The target was single-stranded DNA-binding protein.

Target sequence: MAQSGINKVILLGNLGQDPEVRYTAGGVPIANVSIATSNSWKDKNSGELVEQTEWHRIVFFNRLAEIVEQYLKKGSKVYVEGQLRTNSWEDKNTGEKKFRTEIVAREMQMLSSRGDMNQQTQDNDVANQSSQISEEEKVPWDDEDIPF

Starting minibinder: SLEELELLEEQLLEGLELAYYLELEAEDYRDRGVMRERDFEEFMRDMGRAERAFLRGEMSFEEFMRALKRIMAEALRKVEEYMAELAAEAGAAQ

All structures and binding effects described here came from computation, not from measurement.

## Variant 1: E27K

The edit E27K reversed a charge on the binder's first helix, where Glu27 formed a salt bridge with the target's Arg22. The variant was inferior by the score and could not be placed reliably on the target. Lysine probably turned an attraction to Arg22 into a repulsion. The starting design remained the baseline, the best design so far and the one receiving the next edit.

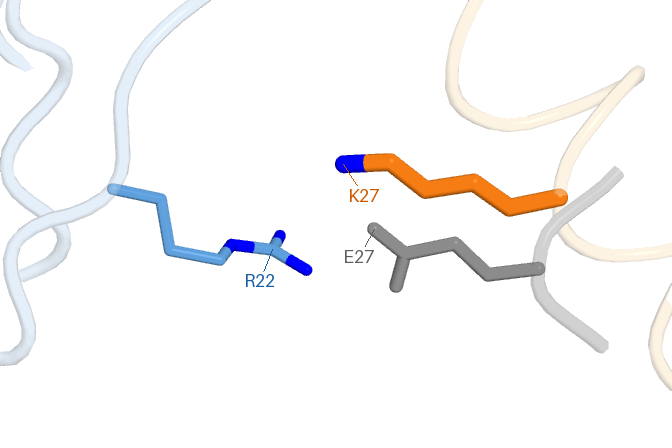
E27K beside target Arg22, with the old side chain in gray, the new one in orange and the target in blue. Each close-up shows one of several predicted models, with close polar atoms joined by dashes; the text goes by what most predictions agree on, which may be fewer bonds.

## Variant 2: R45E

On the second helix, R45E replaced an arginine that had no consistent target contact. By the score, the variant was level with the baseline, and it was set aside. Glutamate found no partner either, which likely explained why the charge mattered so little.

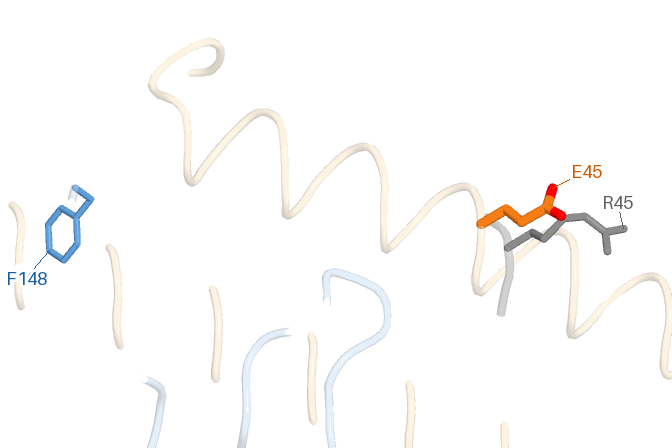
R45E, shown with target Phe148.

## Variant 3: L24Q

Leu24, on the binder's first helix, only grazed target Arg22, and L24Q made it polar. The score hardly moved, so the baseline stood. Glutamine brushed target Arg22 and Arg100, while binder Glu25 lost a hydrogen bond to target Trp89. Neither the leucine nor that bond appeared essential.

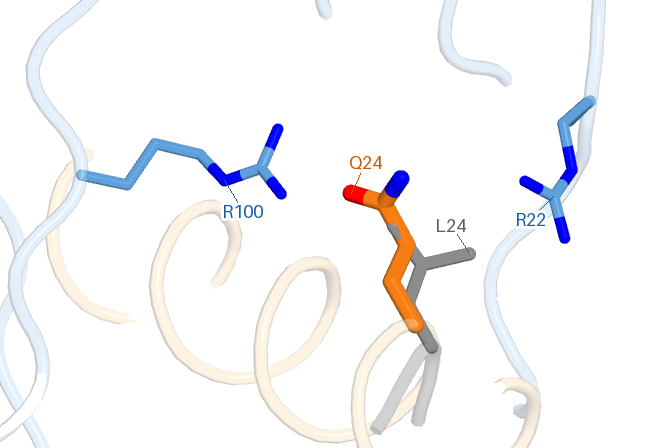
L24Q with target Arg22 and Arg100.

## Variant 4: Y29Q

Y29Q removed a first-helix tyrosine that lay against target Lys92 and hydrogen-bonded to its backbone. This variant scored as inferior, gave no dependable pose and was dropped. This particular baseline may have relied on the ring to steady that end of the helix.

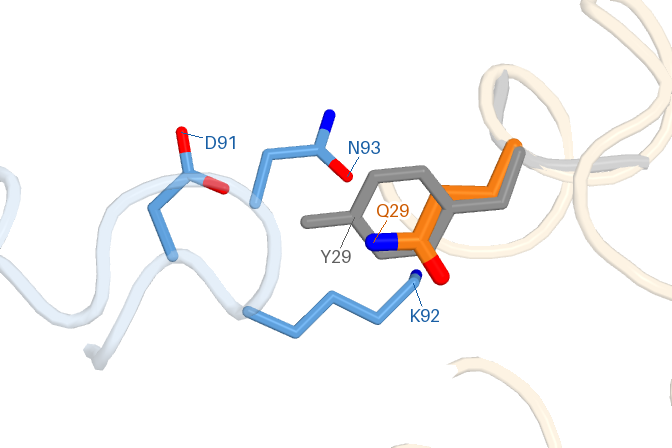
The Y29Q variant laid onto the baseline's pose, with target Asp91, Lys92 and Asn93.

## Variant 5: E17V

In the binder's first helix, Glu17 rested on target Phe61 and hydrogen-bonded to Asn87. E17V put a small hydrophobic side chain there. It proved superior by the score and became the baseline.

Valine nestled against target Phe61, Arg85 and Val104. This largely nonpolar patch probably suited it better than a carboxylate, which is costly to shield from water. The gain came despite losing both the Asn87 bond and the one between binder Glu25 and target Trp89.

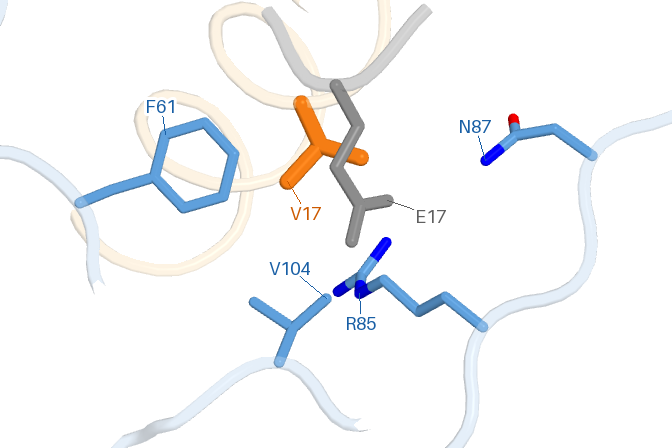
E17V among target Phe61, Arg85, Asn87 and Val104.

## Variant 6: E23K

E23K changed a first-helix glutamate that sat against target Thr24 and Ala25 and hydrogen-bonded to the Ala25 backbone. The result was far inferior by the score, and glutamate stayed. No convincing pose emerged. A plausible reason was that a carboxylate can accept a hydrogen bond from a backbone NH, whereas charged lysine cannot.

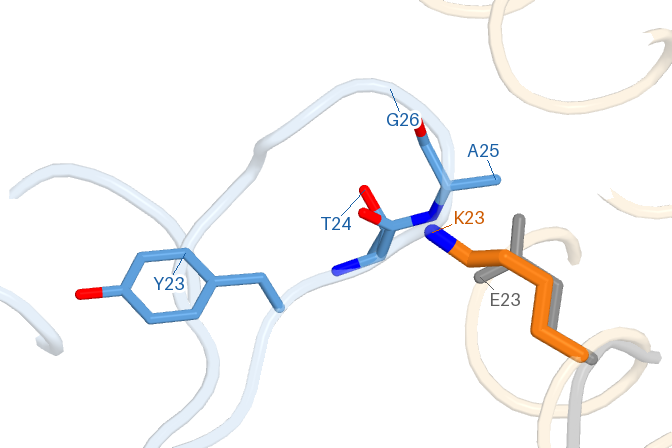
The E23K variant overlaid on the baseline's pose, near target Tyr23, Thr24, Ala25 and Gly26.

## Variant 7: Y20A

The binder's Tyr20, also on the first helix, touched target Arg22, Ile30 and Phe61 and hydrogen-bonded to Asn32. Y20A cut it back to a methyl group. By the score this was inferior by a wide margin, and it was discarded. The binder's placement became uncertain, presumably because alanine could replace neither the ring's broad packing nor its hydroxyl.

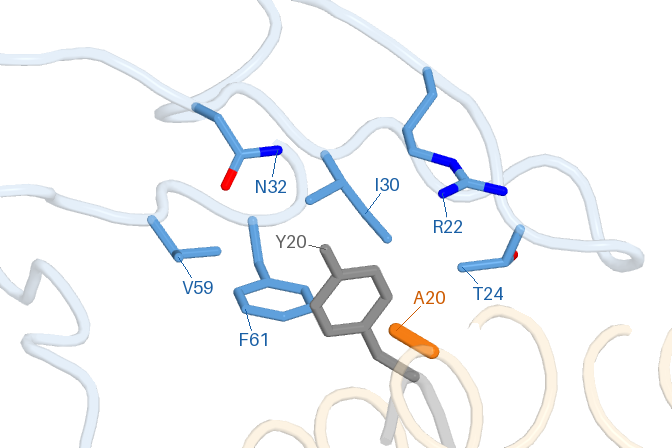
Y20A with target Arg22, Thr24, Ile30, Asn32, Val59 and Phe61.

## Variant 8: L18Q

L18Q swapped a first-helix leucine with no lasting target contact for glutamine. The variant was far superior by the score and took over as the baseline, with E17V retained.

Gln18 hydrogen-bonded to target Arg85, something a leucine side chain cannot do. Binder Glu14 also gained a salt bridge to Arg85, while binder Leu16 and Tyr20 picked up packing against target Phe61 and Val59, respectively. The new polar link may have helped seat this whole stretch of helix.

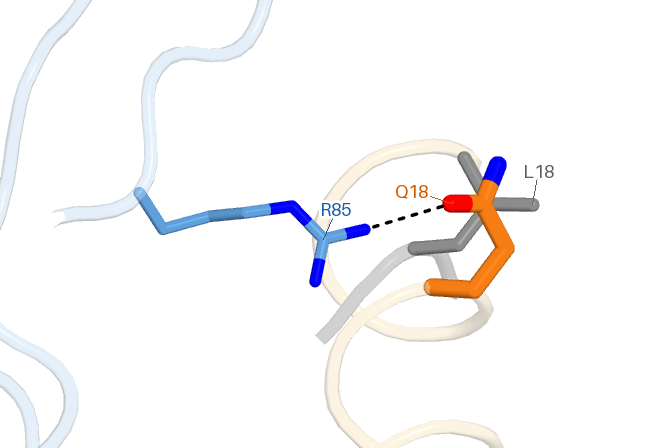
L18Q beside target Arg85.

## Variant 9: E51R

From the binder's second helix, Glu51 leaned on target Ala25 and Gly26 and hydrogen-bonded to Thr24 and the Gly26 backbone. E51R substituted arginine. It scored as far inferior and was not kept. No trustworthy pose was found, but arginine, being longer and a hydrogen-bond donor, probably could not reproduce the carboxylate's fit to this turn.

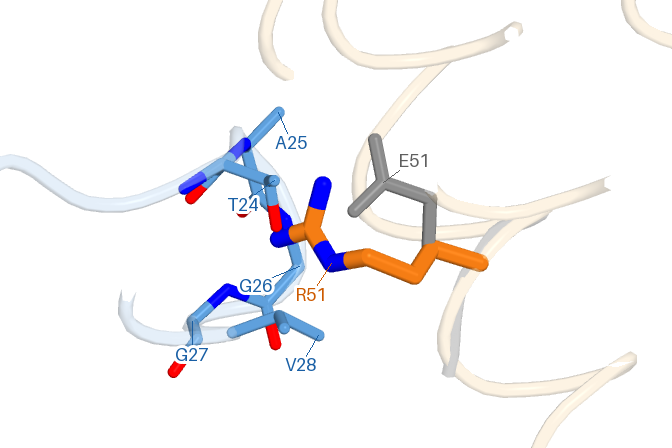
The E51R variant laid onto the baseline's pose, alongside target Thr24 through Val28.

## Variant 10: L24I

L24I returned to binder Leu24, which now skimmed target Arg22 and Arg100. Variant and baseline were comparable by the score, so leucine remained. Isoleucine packed against Arg100, binder Tyr20 gained a hydrogen bond to target Glu102, and binder Asp28 engaged target Trp89 and Lys98. The added contacts did not explain the flat result.

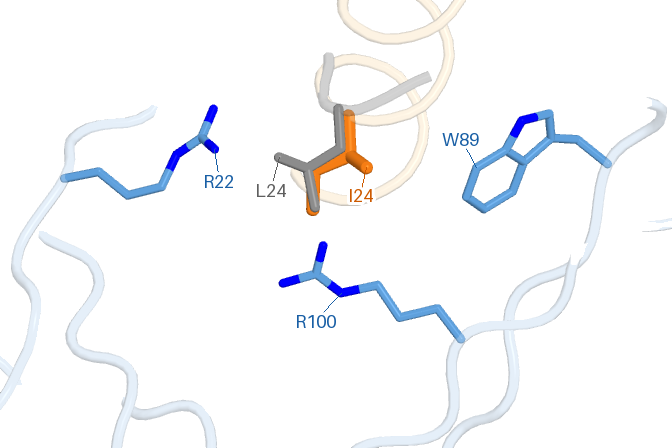
L24I with target Arg22, Trp89 and Arg100.

## Variant 11: G48I

Gly48, on the binder's second helix, made glancing contact with target Ala25 and Gly26. G48I added a branched side chain. The score marked it as inferior, and the baseline held. Isoleucine pressed on Ala25, and binder Leu55 reached target Val28. Despite those contacts, the bulk may have crowded the target's turn.

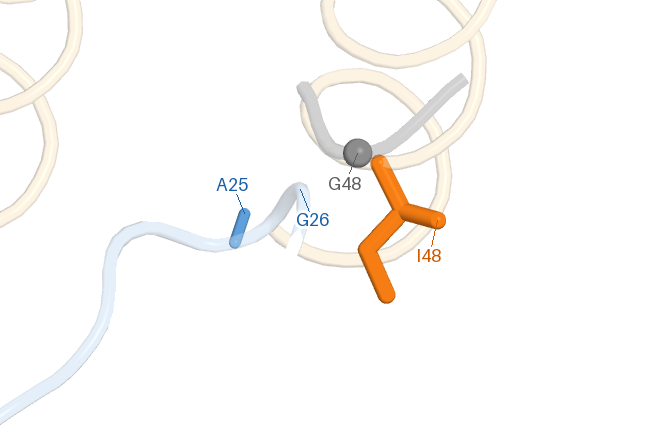
G48I next to target Ala25 and Gly26.

## Variant 12: Y29Q

Y29Q was tried again, now on a baseline carrying E17V and L18Q, in which binder Tyr29 touched target Lys92 without the backbone hydrogen bond. The variant was on a par by the score and was not adopted. Glutamine kept the Lys92 contact. The ring may have mattered less once that bond was gone and the helix was better anchored elsewhere.

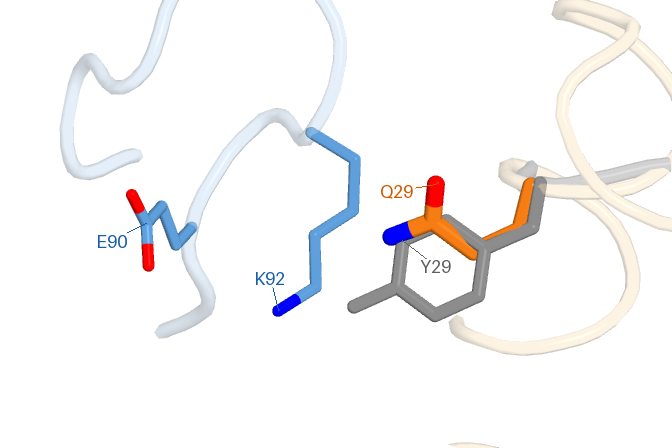
Y29Q with target Glu90 and Lys92.

## Variant 13: E25S

E25S shortened a first-helix glutamate that lay against target Trp89. The score was essentially unchanged, and the edit was left out. Serine made only faint contact with target Asn87 and Trp89, and binder Tyr20 lost its packing against target Val59. The lost contacts apparently contributed little.

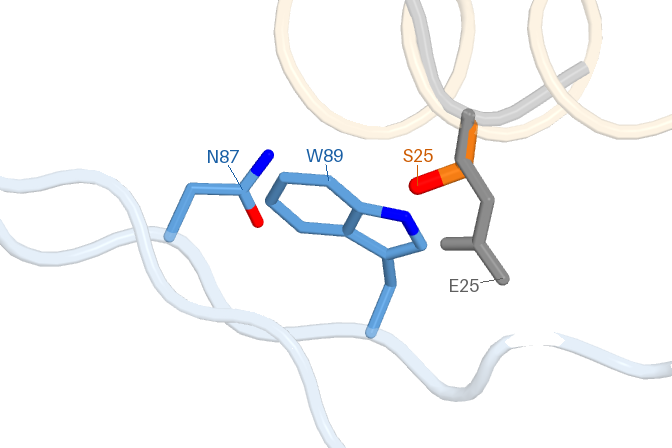
E25S near target Asn87 and Trp89.

## Variant 14: R32Q

At the end of the binder's first helix, Arg32 formed a salt bridge with target Asp91 but also sat near the target's positive Lys98. R32Q removed its charge. Superior by the score, this variant became the baseline.

Glutamine rested on Asp91 and hydrogen-bonded to the backbone of target Lys92 and Asn93, while its own backbone also bonded to Asn93. Binder Asp28 gained a salt bridge to Lys98, and both it and binder Tyr29 packed against target Trp89. Relief of the repulsion, together with these contacts, likely outweighed the lost salt bridge.

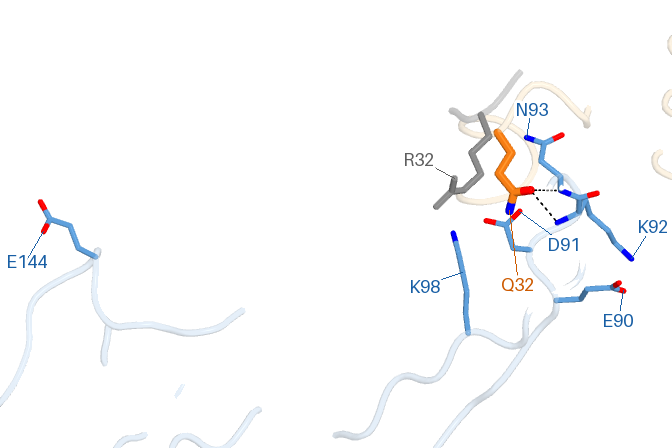
R32Q with target Glu90, Asp91, Lys92, Asn93, Lys98 and Glu144.

## Variant 15: E25I

Binder Glu25 still lay against target Trp89 when E25I made it hydrophobic. The variant roughly tied by the score, leaving the baseline in place. Isoleucine kept the Trp89 contact. Binder Tyr29 gained a hydrogen bond to the target's Glu90 backbone, while binder Gln18 lost its bond to target Arg85, changes that may have offset each other.

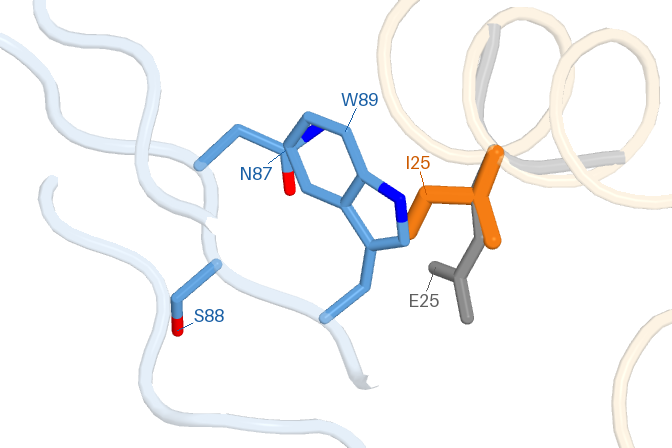
E25I with target Asn87, Ser88 and Trp89, the old binder laid onto the new pose.

## Variant 16: Y21Q

Y21Q replaced a first-helix tyrosine that contacted target Arg85 and Asn87 and hydrogen-bonded to Glu102. It was neither superior nor inferior by the score, and tyrosine was retained. Glutamine touched only Asn87, and binder Gln18 again lost its bond to Arg85. The contacts left this tolerance unexplained, though it suggested that L18Q's benefit went beyond one hydrogen bond.

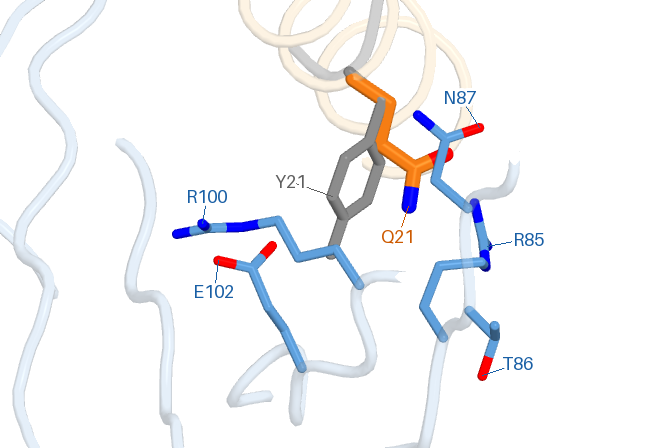
Y21Q among target Arg85, Thr86, Asn87, Arg100 and Glu102.

## The final design

The best design was variant 14, which combined E17V, L18Q and R32Q. It was far superior to the start by the score, and its interface was predicted with confidence.

Final sequence: SLEELELLEEQLLEGLVQAYYLELEAEDYRDQGVMRERDFEEFMRDMGRAERAFLRGEMSFEEFMRALKRIMAEALRKVEEYMAELAAEAGAAQ

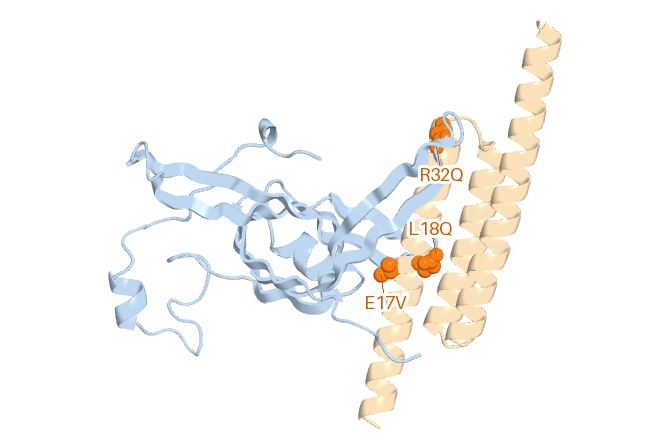
The final complex, with the target in pale blue, the binder in pale orange and the side chains that differ from the start as orange spheres.

## What this target wants

The predictions favored a helix laying hydrophobic side chains over the target's strands around Phe61, with a compact valine at binder position 17 and a tyrosine at 20. Around that core they favored neutral polar glutamines at 18, facing target Arg85, and at 32, facing the backbone of the target's Lys92 loop. Glutamates were preferred at binder positions 23 and 51, which hydrogen-bonded to the target's turn from Thr24 to Gly26, and at 27, opposite target Arg22.

Binder positions 21, 24, 25 and 45 tolerated the substitutions tried, while the need for tyrosine at 29 depended on the baseline. For predicted binding, the things to avoid were positive side chains at 23, 27, 32 or 51, trimming Tyr20 to alanine, and bulk at 48, even where it added contacts.